# Editing a minibinder against a Frankiaceae thioesterase superfamily protein

Target, a thioesterase superfamily protein from Frankiaceae (possibly one domain of it): METPVRMTPDPERRELARYPWVHEIRARFADVDNLGHINNVAVVSYYEDARATFNNELLGLFSLHGSAKAGPFHFLVAQSKVDYLAEAHYPGTFQVGVAIGPIGRSSVIYYAGLFRDGRCLGLADAVLVHRVEGSTTPVPPDRRALLEKMAFRGGN

Starting minibinder: EIVFIFKDENLTVKLTIDDDGTIDLKITYKNKDGIIIISEFRFPAADRHGIDITDLIRYTIDIFD

Modelled complex:
Amino acid sequence: METPVRMTPDPERRELARYPWVHEIRARFADVDNLGHINNVAVVSYYEDARATFNNELLGLFSLHGSAKAGPFHFLVAQSKVDYLAEAHYPGTFQVGVAIGPIGRSSVIYYAGLFRDGRCLGLADAVLVHRVEGSTTPVPPDRRALLEKMAFRGGN
Amino acid sequence: EIVFIFKDENLTVKLTIDDDGTIDLKITYKNKDGIIIISEFRFPAADRHGIDITDLIRYTIDIFD
């Protein structure tokens, strides 16, 4: 019987050193299921928190109150993909690596990985679209330049 | 390969189970502003326990509405 086709993420994506920016997240008891594992939604929230923190530190554009009522979003998450490669356990801390992938006219691809003790537990990709007051607009040149400095360190 | 598709006016949920047991949950949602949002969650066969399909669907809808 032939071996089934297996999803094989790019090995470089599973190396924390490829990410120019790293965020530390401590697991909370509220994040666990009955078996001490971090639930799937909590894992997604770790990636979102890291991206929001990254953008706020790099661009100064994102409010932690983030809703449309608290202020305008400058980026909309239009697409996301999360790979759950291994279980994440409570208690303890994780590292989320964040890097910039391709930058389009109005879109930016964010790469992220979830790590503990050098082991990659998951990967996340997100396509964020630059918007002003509900309209898709080009990424301004100064923001593009900042994002380009944080590119994923692959392909060498 | 096993595929399940659930479709409503603004929501499509596609669940795929590959031959190796990998589960792919893809959610396409049209929010109240008419914007198409796509979220995909993938679980290799070795780590299928604790797949929160309903919670992932709700989270996707809530965060984009």

The site centers on the target strand from L76 to Y84. Beside it lies a helix carrying N40, V41, V44 and E48, while loops contribute M7 and L85 to E87. The starting binder pairs its fourth strand with the target strand through backbone hydrogen bonds and rests its second helix against the target helix.

The structures here are computed rather than measured, so every effect on binding is a prediction. Each mutant is made from, and compared with, the best design so far, called the template. All edits are to the binder.

## 1. F41->V, R42->V and H49->N

If F41->V, R42->V and H49->N are introduced, binding is predicted to weaken sharply. On the template's fourth strand, F41 sits against target V44, V82 and Y84, and R42 lies across target M7 and D83. H49, in the first helix, only grazes target E87. The mutant cannot be placed reliably on the target. Valines probably leave much of this surface uncovered, although no single edit can be blamed.

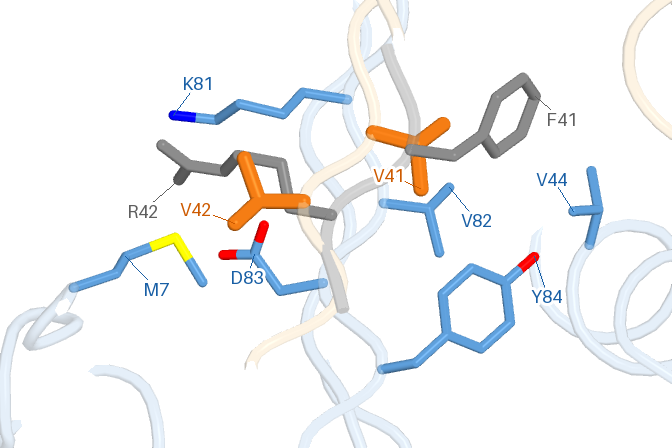
R42->V and F41->V on the template's pose near target M7, V44, V82, D83 and Y84, with old side chains gray, new ones orange and target residues blue. Each close-up shows one of several predicted models, with close polar atoms joined by dashes; only those that persist from model to model count as bonds in the text.

## 2. D19->I and D47->Q

In the mutant with D19->I and D47->Q, the predicted interaction is preserved. Loop position 19 has no lasting contact with the target before or after. In the first helix, glutamine removes a negative charge near target E87 but hardly engages that residue. Relieving the repulsion seems insufficient for a gain, and neither edit is kept.

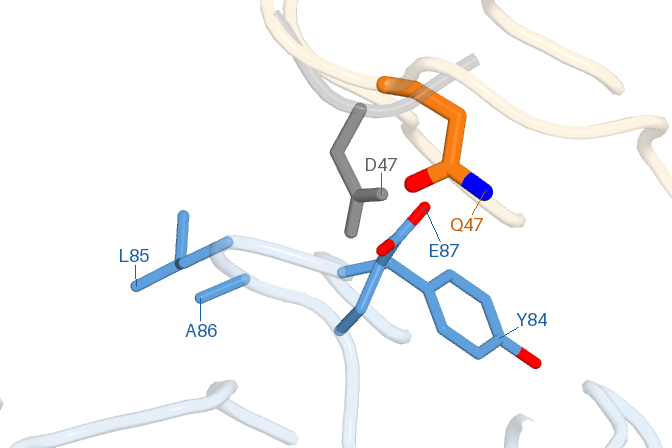
D47->Q beside target Y84, L85, A86 and E87.

## 3. F41->L and D47->R

F41->L and D47->R together are predicted to render the binder less potent. R47 forms a salt bridge with target E87, hydrogen bonds to target N40 and lies along target Y84 and A86. Meanwhile, L41 retains target V82 and Y84 but no longer reaches V44. Losing the aromatic ring plausibly costs more than the arginine supplies.

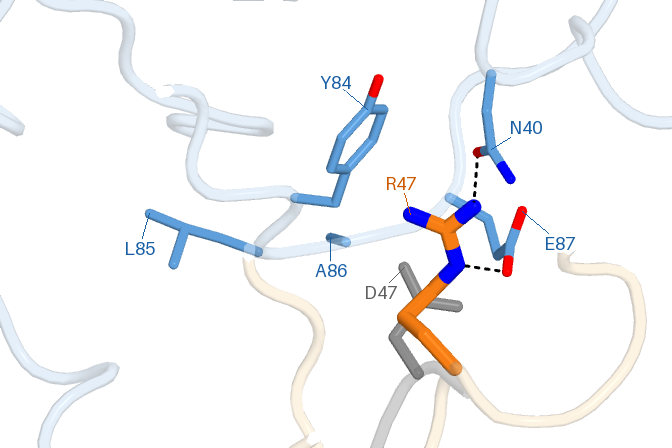
D47->R among target N40, Y84, A86 and E87.

## 4. D19->F, I35->K and F43->A

If the binder takes D19->F, I35->K and F43->A, binding is expected to fall steeply. In the template, D19 is off the interface, I35 covers target L76, and F43 rests against target N40 and Y84. No dependable bound arrangement emerges for the mutant. Stripping away a ring or putting a charge beside a leucine could each be harmful, but their effects are not separated.

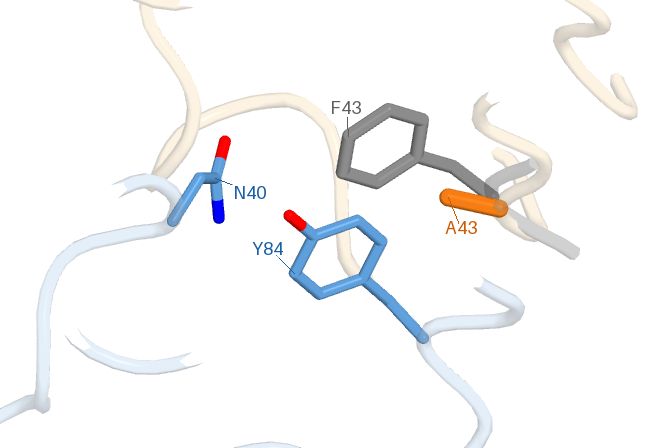
F43->A laid onto the template's pose, with target N40 and Y84.

## 5. F43->Y

In the F43->Y mutant, the modeled interaction is greatly weakened. Tyrosine adds only a hydroxyl to the ring that meets target N40 and Y84, yet the binder's placement becomes uncertain. The likely reading is a snug space that lacks either room or a hydrogen-bond partner for a polar tip.

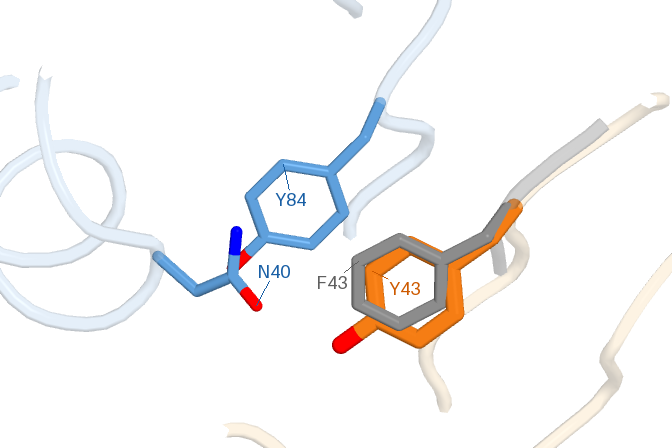
F43->Y laid onto the template's pose, with target N40 and Y84.

## 6. I38->F, E40->H and R42->K

I38->F, E40->H and R42->K are predicted to leave the binder far less potent. All three positions keep their backbone bonds to the target strand. F38 adds contact with target Q79 and H40 still meets target K81, but K42 loses target M7 while retaining D83. That loss may matter, as may removing a negative charge beside target K81. Intact strand pairing is apparently not enough.

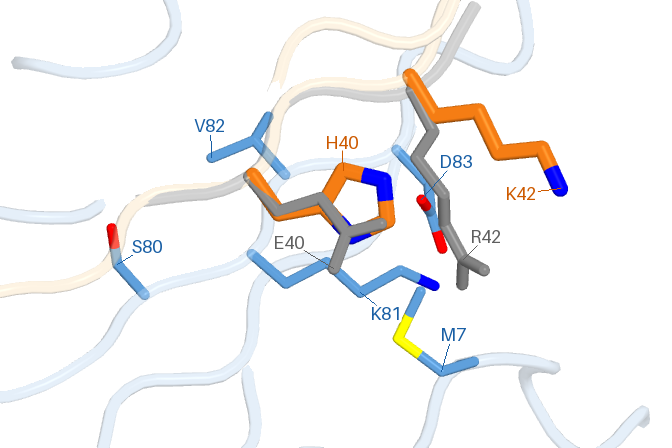
R42->K and E40->H with target M7 and S80 to D83.

## 7. I63->Y

If I63->Y is introduced, predicted binding stays about the same. In the second helix, isoleucine only brushes target E48, whereas the longer tyrosine settles against it. The added contact brings no clear benefit, so the template keeps isoleucine.

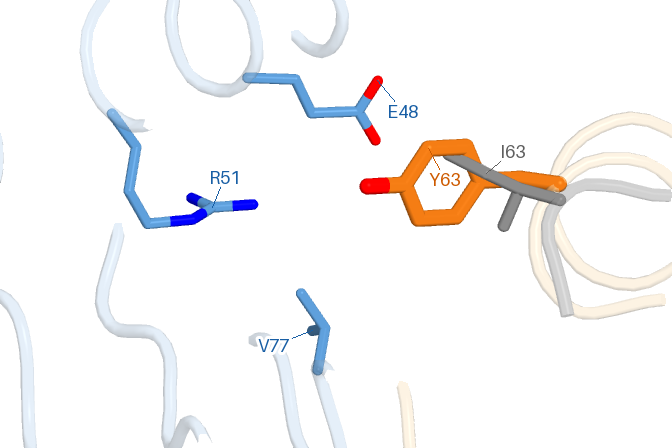
I63->Y near target E48, R51 and V77.

## 8. F41->L

With F41->L alone, the computed interaction is much weaker. The mutant has no trustworthy bound position, which suggests that leucine, though hydrophobic, cannot replace a ring spanning target V44, V82 and Y84. Mutant 3 carries the same edit and suffers less, so its D47->R probably offsets part of the damage.

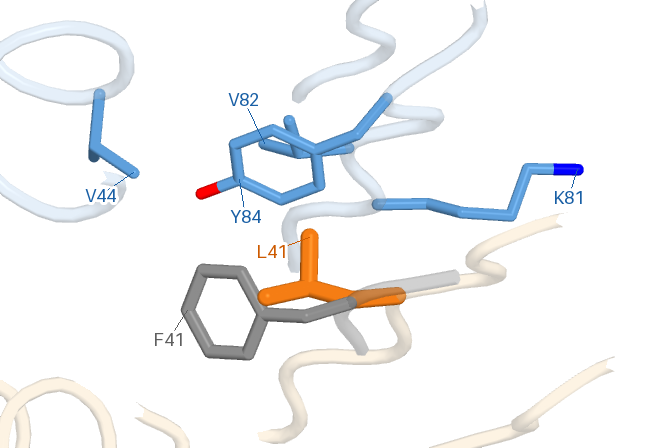
F41->L laid onto the template's pose, with target V44, V82 and Y84.

## 9. D52->Y

D52->Y is expected to make the binder less potent than the template. The loop aspartate has marginal contact with target N40, while tyrosine reaches target D33, leaning on it and forming a hydrogen bond. These new contacts do not explain the decline. Possibly the small aspartate better suits the shape of the binder's loop.

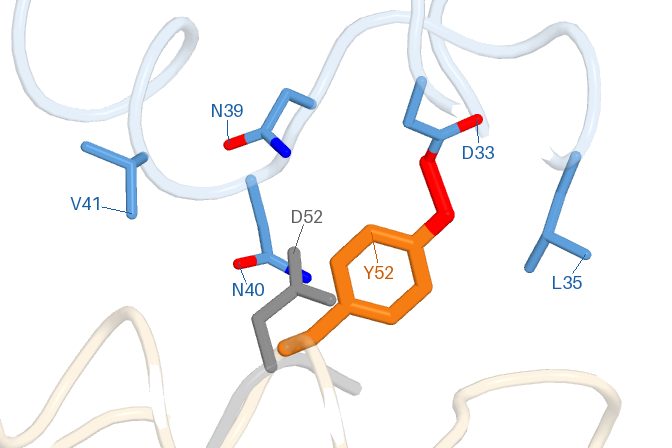
D52->Y near target D33, L35 and N40.

## 10. D47->E

If D47->E is introduced, binding is predicted to hold roughly steady. Glutamate keeps the negative charge on a longer side chain and only skims target A86 and E87. Like glutamine in mutant 2, it makes little contact with this loop, which may be why little changes. The edit is dropped.

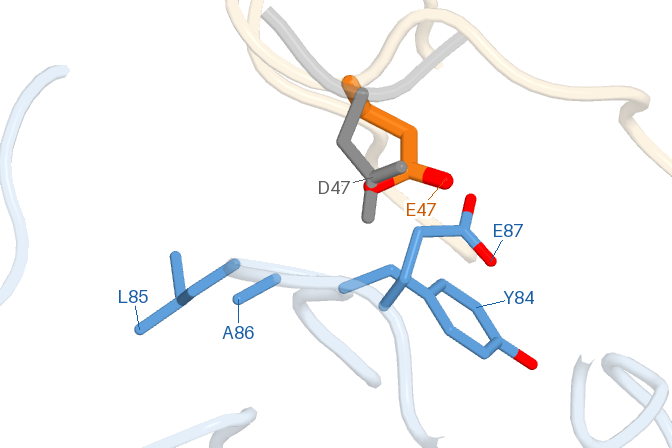
D47->E beside target Y84 to E87.

## 11. D55->Y

In the D55->Y mutant, the predicted interaction is severely weakened. Both side chains, on the second helix, make only glancing contact with target V41, so the contacts do not account for the result. An effect on the binder's own fold or charge is possible.

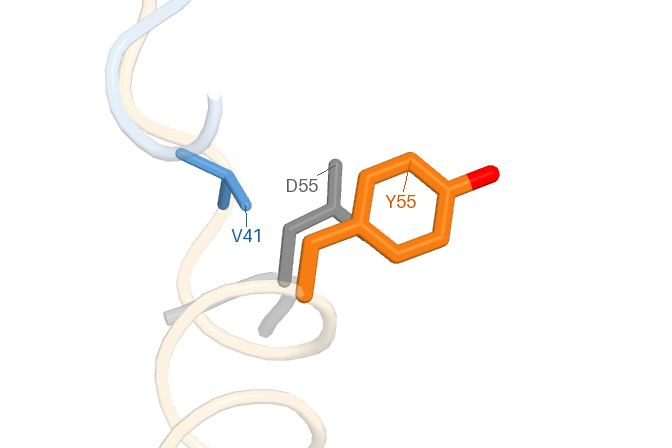
D55->Y near target V41.

## 12. I38->L

I38->L is predicted to leave the binder about equally potent. The backbone bonds to target A78 and S80 persist, and leucine adds contact with target Q79. Position 38 seems to contribute mainly through its backbone, with little to gain from touching the glutamine. The template is unchanged.

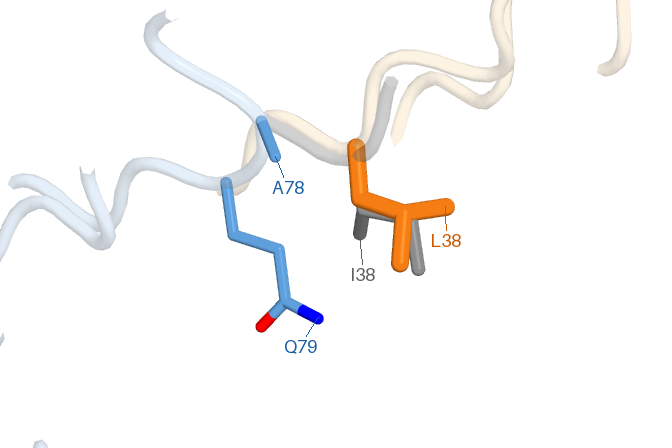
I38->L with target A78 and Q79.

## 13. D19->W and R42->F

If D19->W and R42->F are introduced, modeled binding stays about level. W19 remains off the interface. F42 reproduces the arginine's contacts with target M7 and D83 and its backbone bonds to target V82 and Y84. A positive charge therefore looks dispensable here, and reaching the methionine, which lysine fails to do in mutant 6, may count for more. Neither edit is kept.

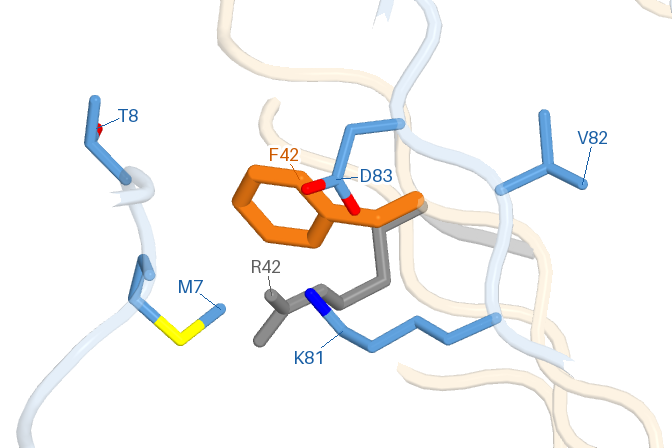
R42->F with target M7, K81, V82 and D83.

## 14. D19->E, I35->V and I37->N

In the mutant with D19->E, I35->V and I37->N, the computed interaction is maintained. E19 finds no stable partner, and the smaller V35 still covers target L76. N37 trades hydrophobic contact with target A78 for hydrogen bonds to the backbone of target V77 and A78. The exchange appears roughly even, and the template stands.

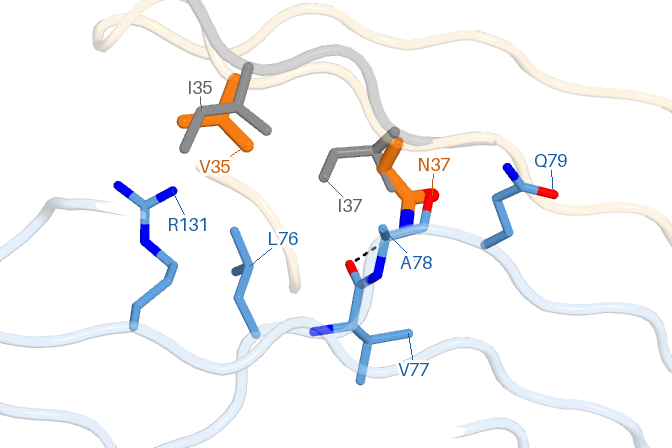
I37->N and I35->V with target L76, V77 and A78.

## 15. D19->V, I38->H and L56->V

D19->V, I38->H and L56->V are expected to render the binder less potent. V19 makes no steady contact. H38 keeps the strand pairing and adds target Q79, and binder T22 comes against target M7. In the second helix, however, V56 scarcely reaches target N40 and V41, which leucine covers. That shortening is a plausible cause, though it is not tested alone.

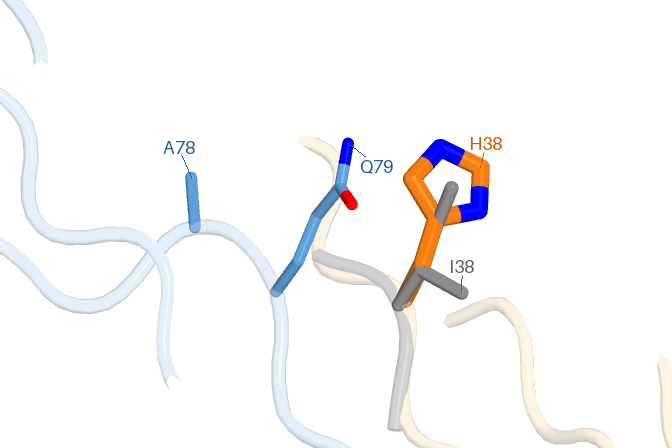
I38->H with target A78 and Q79.

## 16. G50->S, Y59->H and I63->Y

If G50->S, Y59->H and I63->Y are introduced, binding is predicted to improve. S50, in the first helix, lightly touches target D33 and L35 as well as N40, the glycine's only contact. H59 gives up target V44 but keeps target V41 and the hydrogen bond to target E48, a natural partner for a histidine NH. Y63 also rests against that glutamate.

Because I63->Y alone is neutral in mutant 7, the gain probably needs at least one of the other edits. All three enter the template.

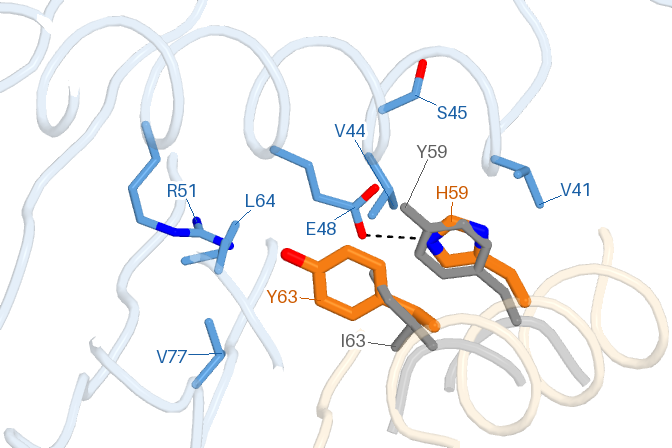
Y59->H and I63->Y with target V41, V44, E48 and R51.

## 17. E40->F

In the E40->F mutant, the predicted interaction is weaker than in the new template. F40 keeps the backbone bonds to target S80 and V82 and lies against target Q79 as well as K81. Elsewhere, binder S39 gains a hydrogen bond to target S80, while binder D52 loses its packing and hydrogen bond with target N40. As in mutant 6, an acid is removed from beside target K81, suggesting that complementary charge is worth more here than a ring.

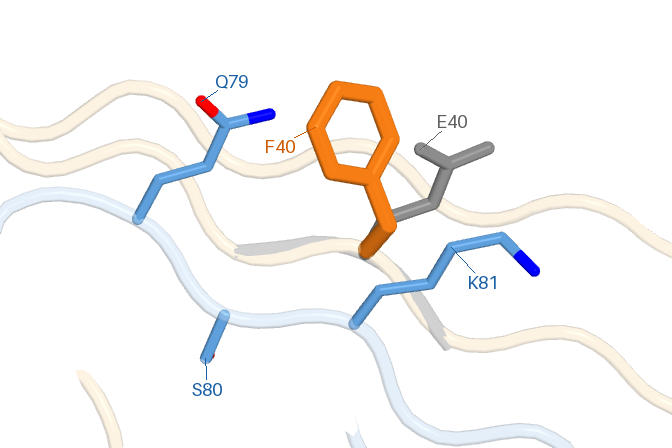
E40->F with target Q79, S80 and K81.

## 18. P44->I and D47->M

P44->I and D47->M are predicted to render the binder more potent. In the loop after the fourth strand, I44 keeps target L85, adds target M7 and forms a backbone hydrogen bond with target Y84. Proline lacks a backbone NH, so replacing it plausibly extends the strand pairing. M47 spreads along target Y84 to E87, a stretch the aspartate hardly reaches and one that a flexible nonpolar chain can follow.

Binder S50 also gains hydrogen bonds to target N40 and E87, while binder H49 leaves target H37 and E87. Both edits are carried forward, with their separate contributions unknown.

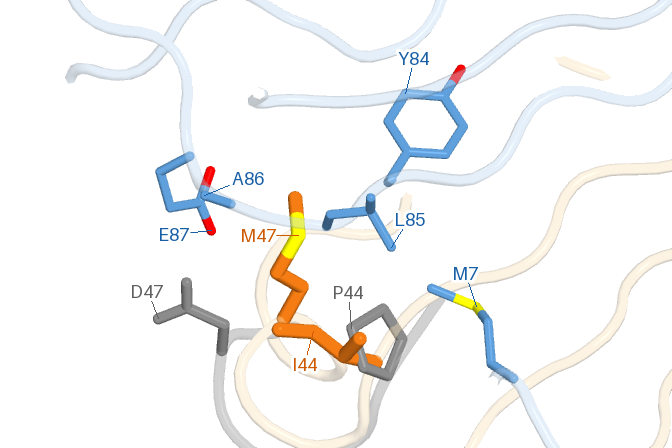
D47->M and P44->I with target M7 and Y84 to E87.

## 19. T22->S

If T22->S is introduced, binding is expected to strengthen. On the third strand, threonine has only slight contact with target M7, and serine has no persistent target contact. Binder R42 newly lies against target K81. Removing a methyl group may let nearby side chains settle differently, but the contacts offer no direct explanation. The edit is kept.

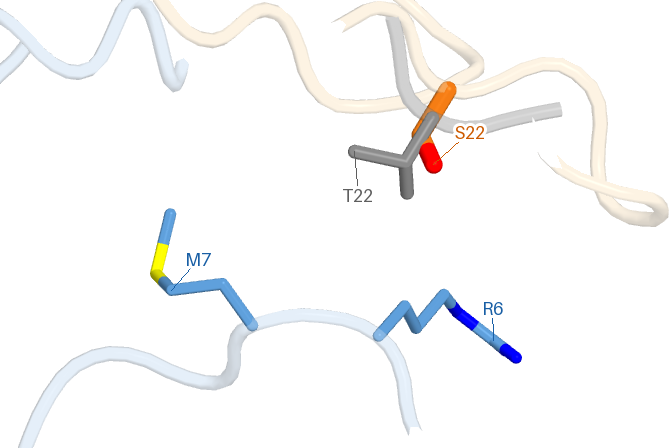
T22->S near target R6 and M7.

## The final design and what the target wants

Mutant 19 is the best design overall: EIVFIFKDENLTVKLTIDDDGSIDLKITYKNKDGIIIISEFRFIAAMRHSIDITDLIRHTIDYFD

It carries T22->S, P44->I, D47->M, G50->S, Y59->H and I63->Y. Its predicted binding is far better than that of the starting design, and its interface is modeled with confidence.

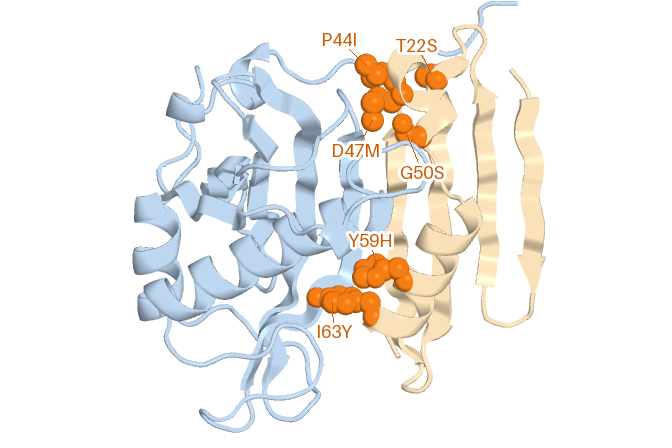
The final complex, with the target pale blue, the binder pale orange and side chains that differ from the start as orange spheres.

The predictions favor a binder strand whose backbone pairs with target A78, S80, V82 and Y84 through positions 38, 40, 42 and 44. Phenylalanines at binder 41 and 43 appear to anchor it, each bridging the target's strand and helix. Position 40 does best with glutamate beside target K81, and position 42 accepts arginine or phenylalanine, both of which reach target M7 and D83. Positions 35, 37 and 38 tolerate modest changes.

Around that strand, the predictions favor isoleucine at 44 together with methionine at 47, covering target Y84 to E87, and serine at 22. Facing the target helix, the favored binder has small polar residues at 50 and 52 that hydrogen bond to target N40, leucine at 56, and histidine at 59 with tyrosine at 63 against target E48. Several of these are supported only in combination.

The changes to avoid in the binder are shrinking F41, adding a hydroxyl to F43, and replacing E40, D52 or D55 with an aromatic residue. Extra contact alone is a poor guide, since several mutants gain it with no improvement in predicted binding.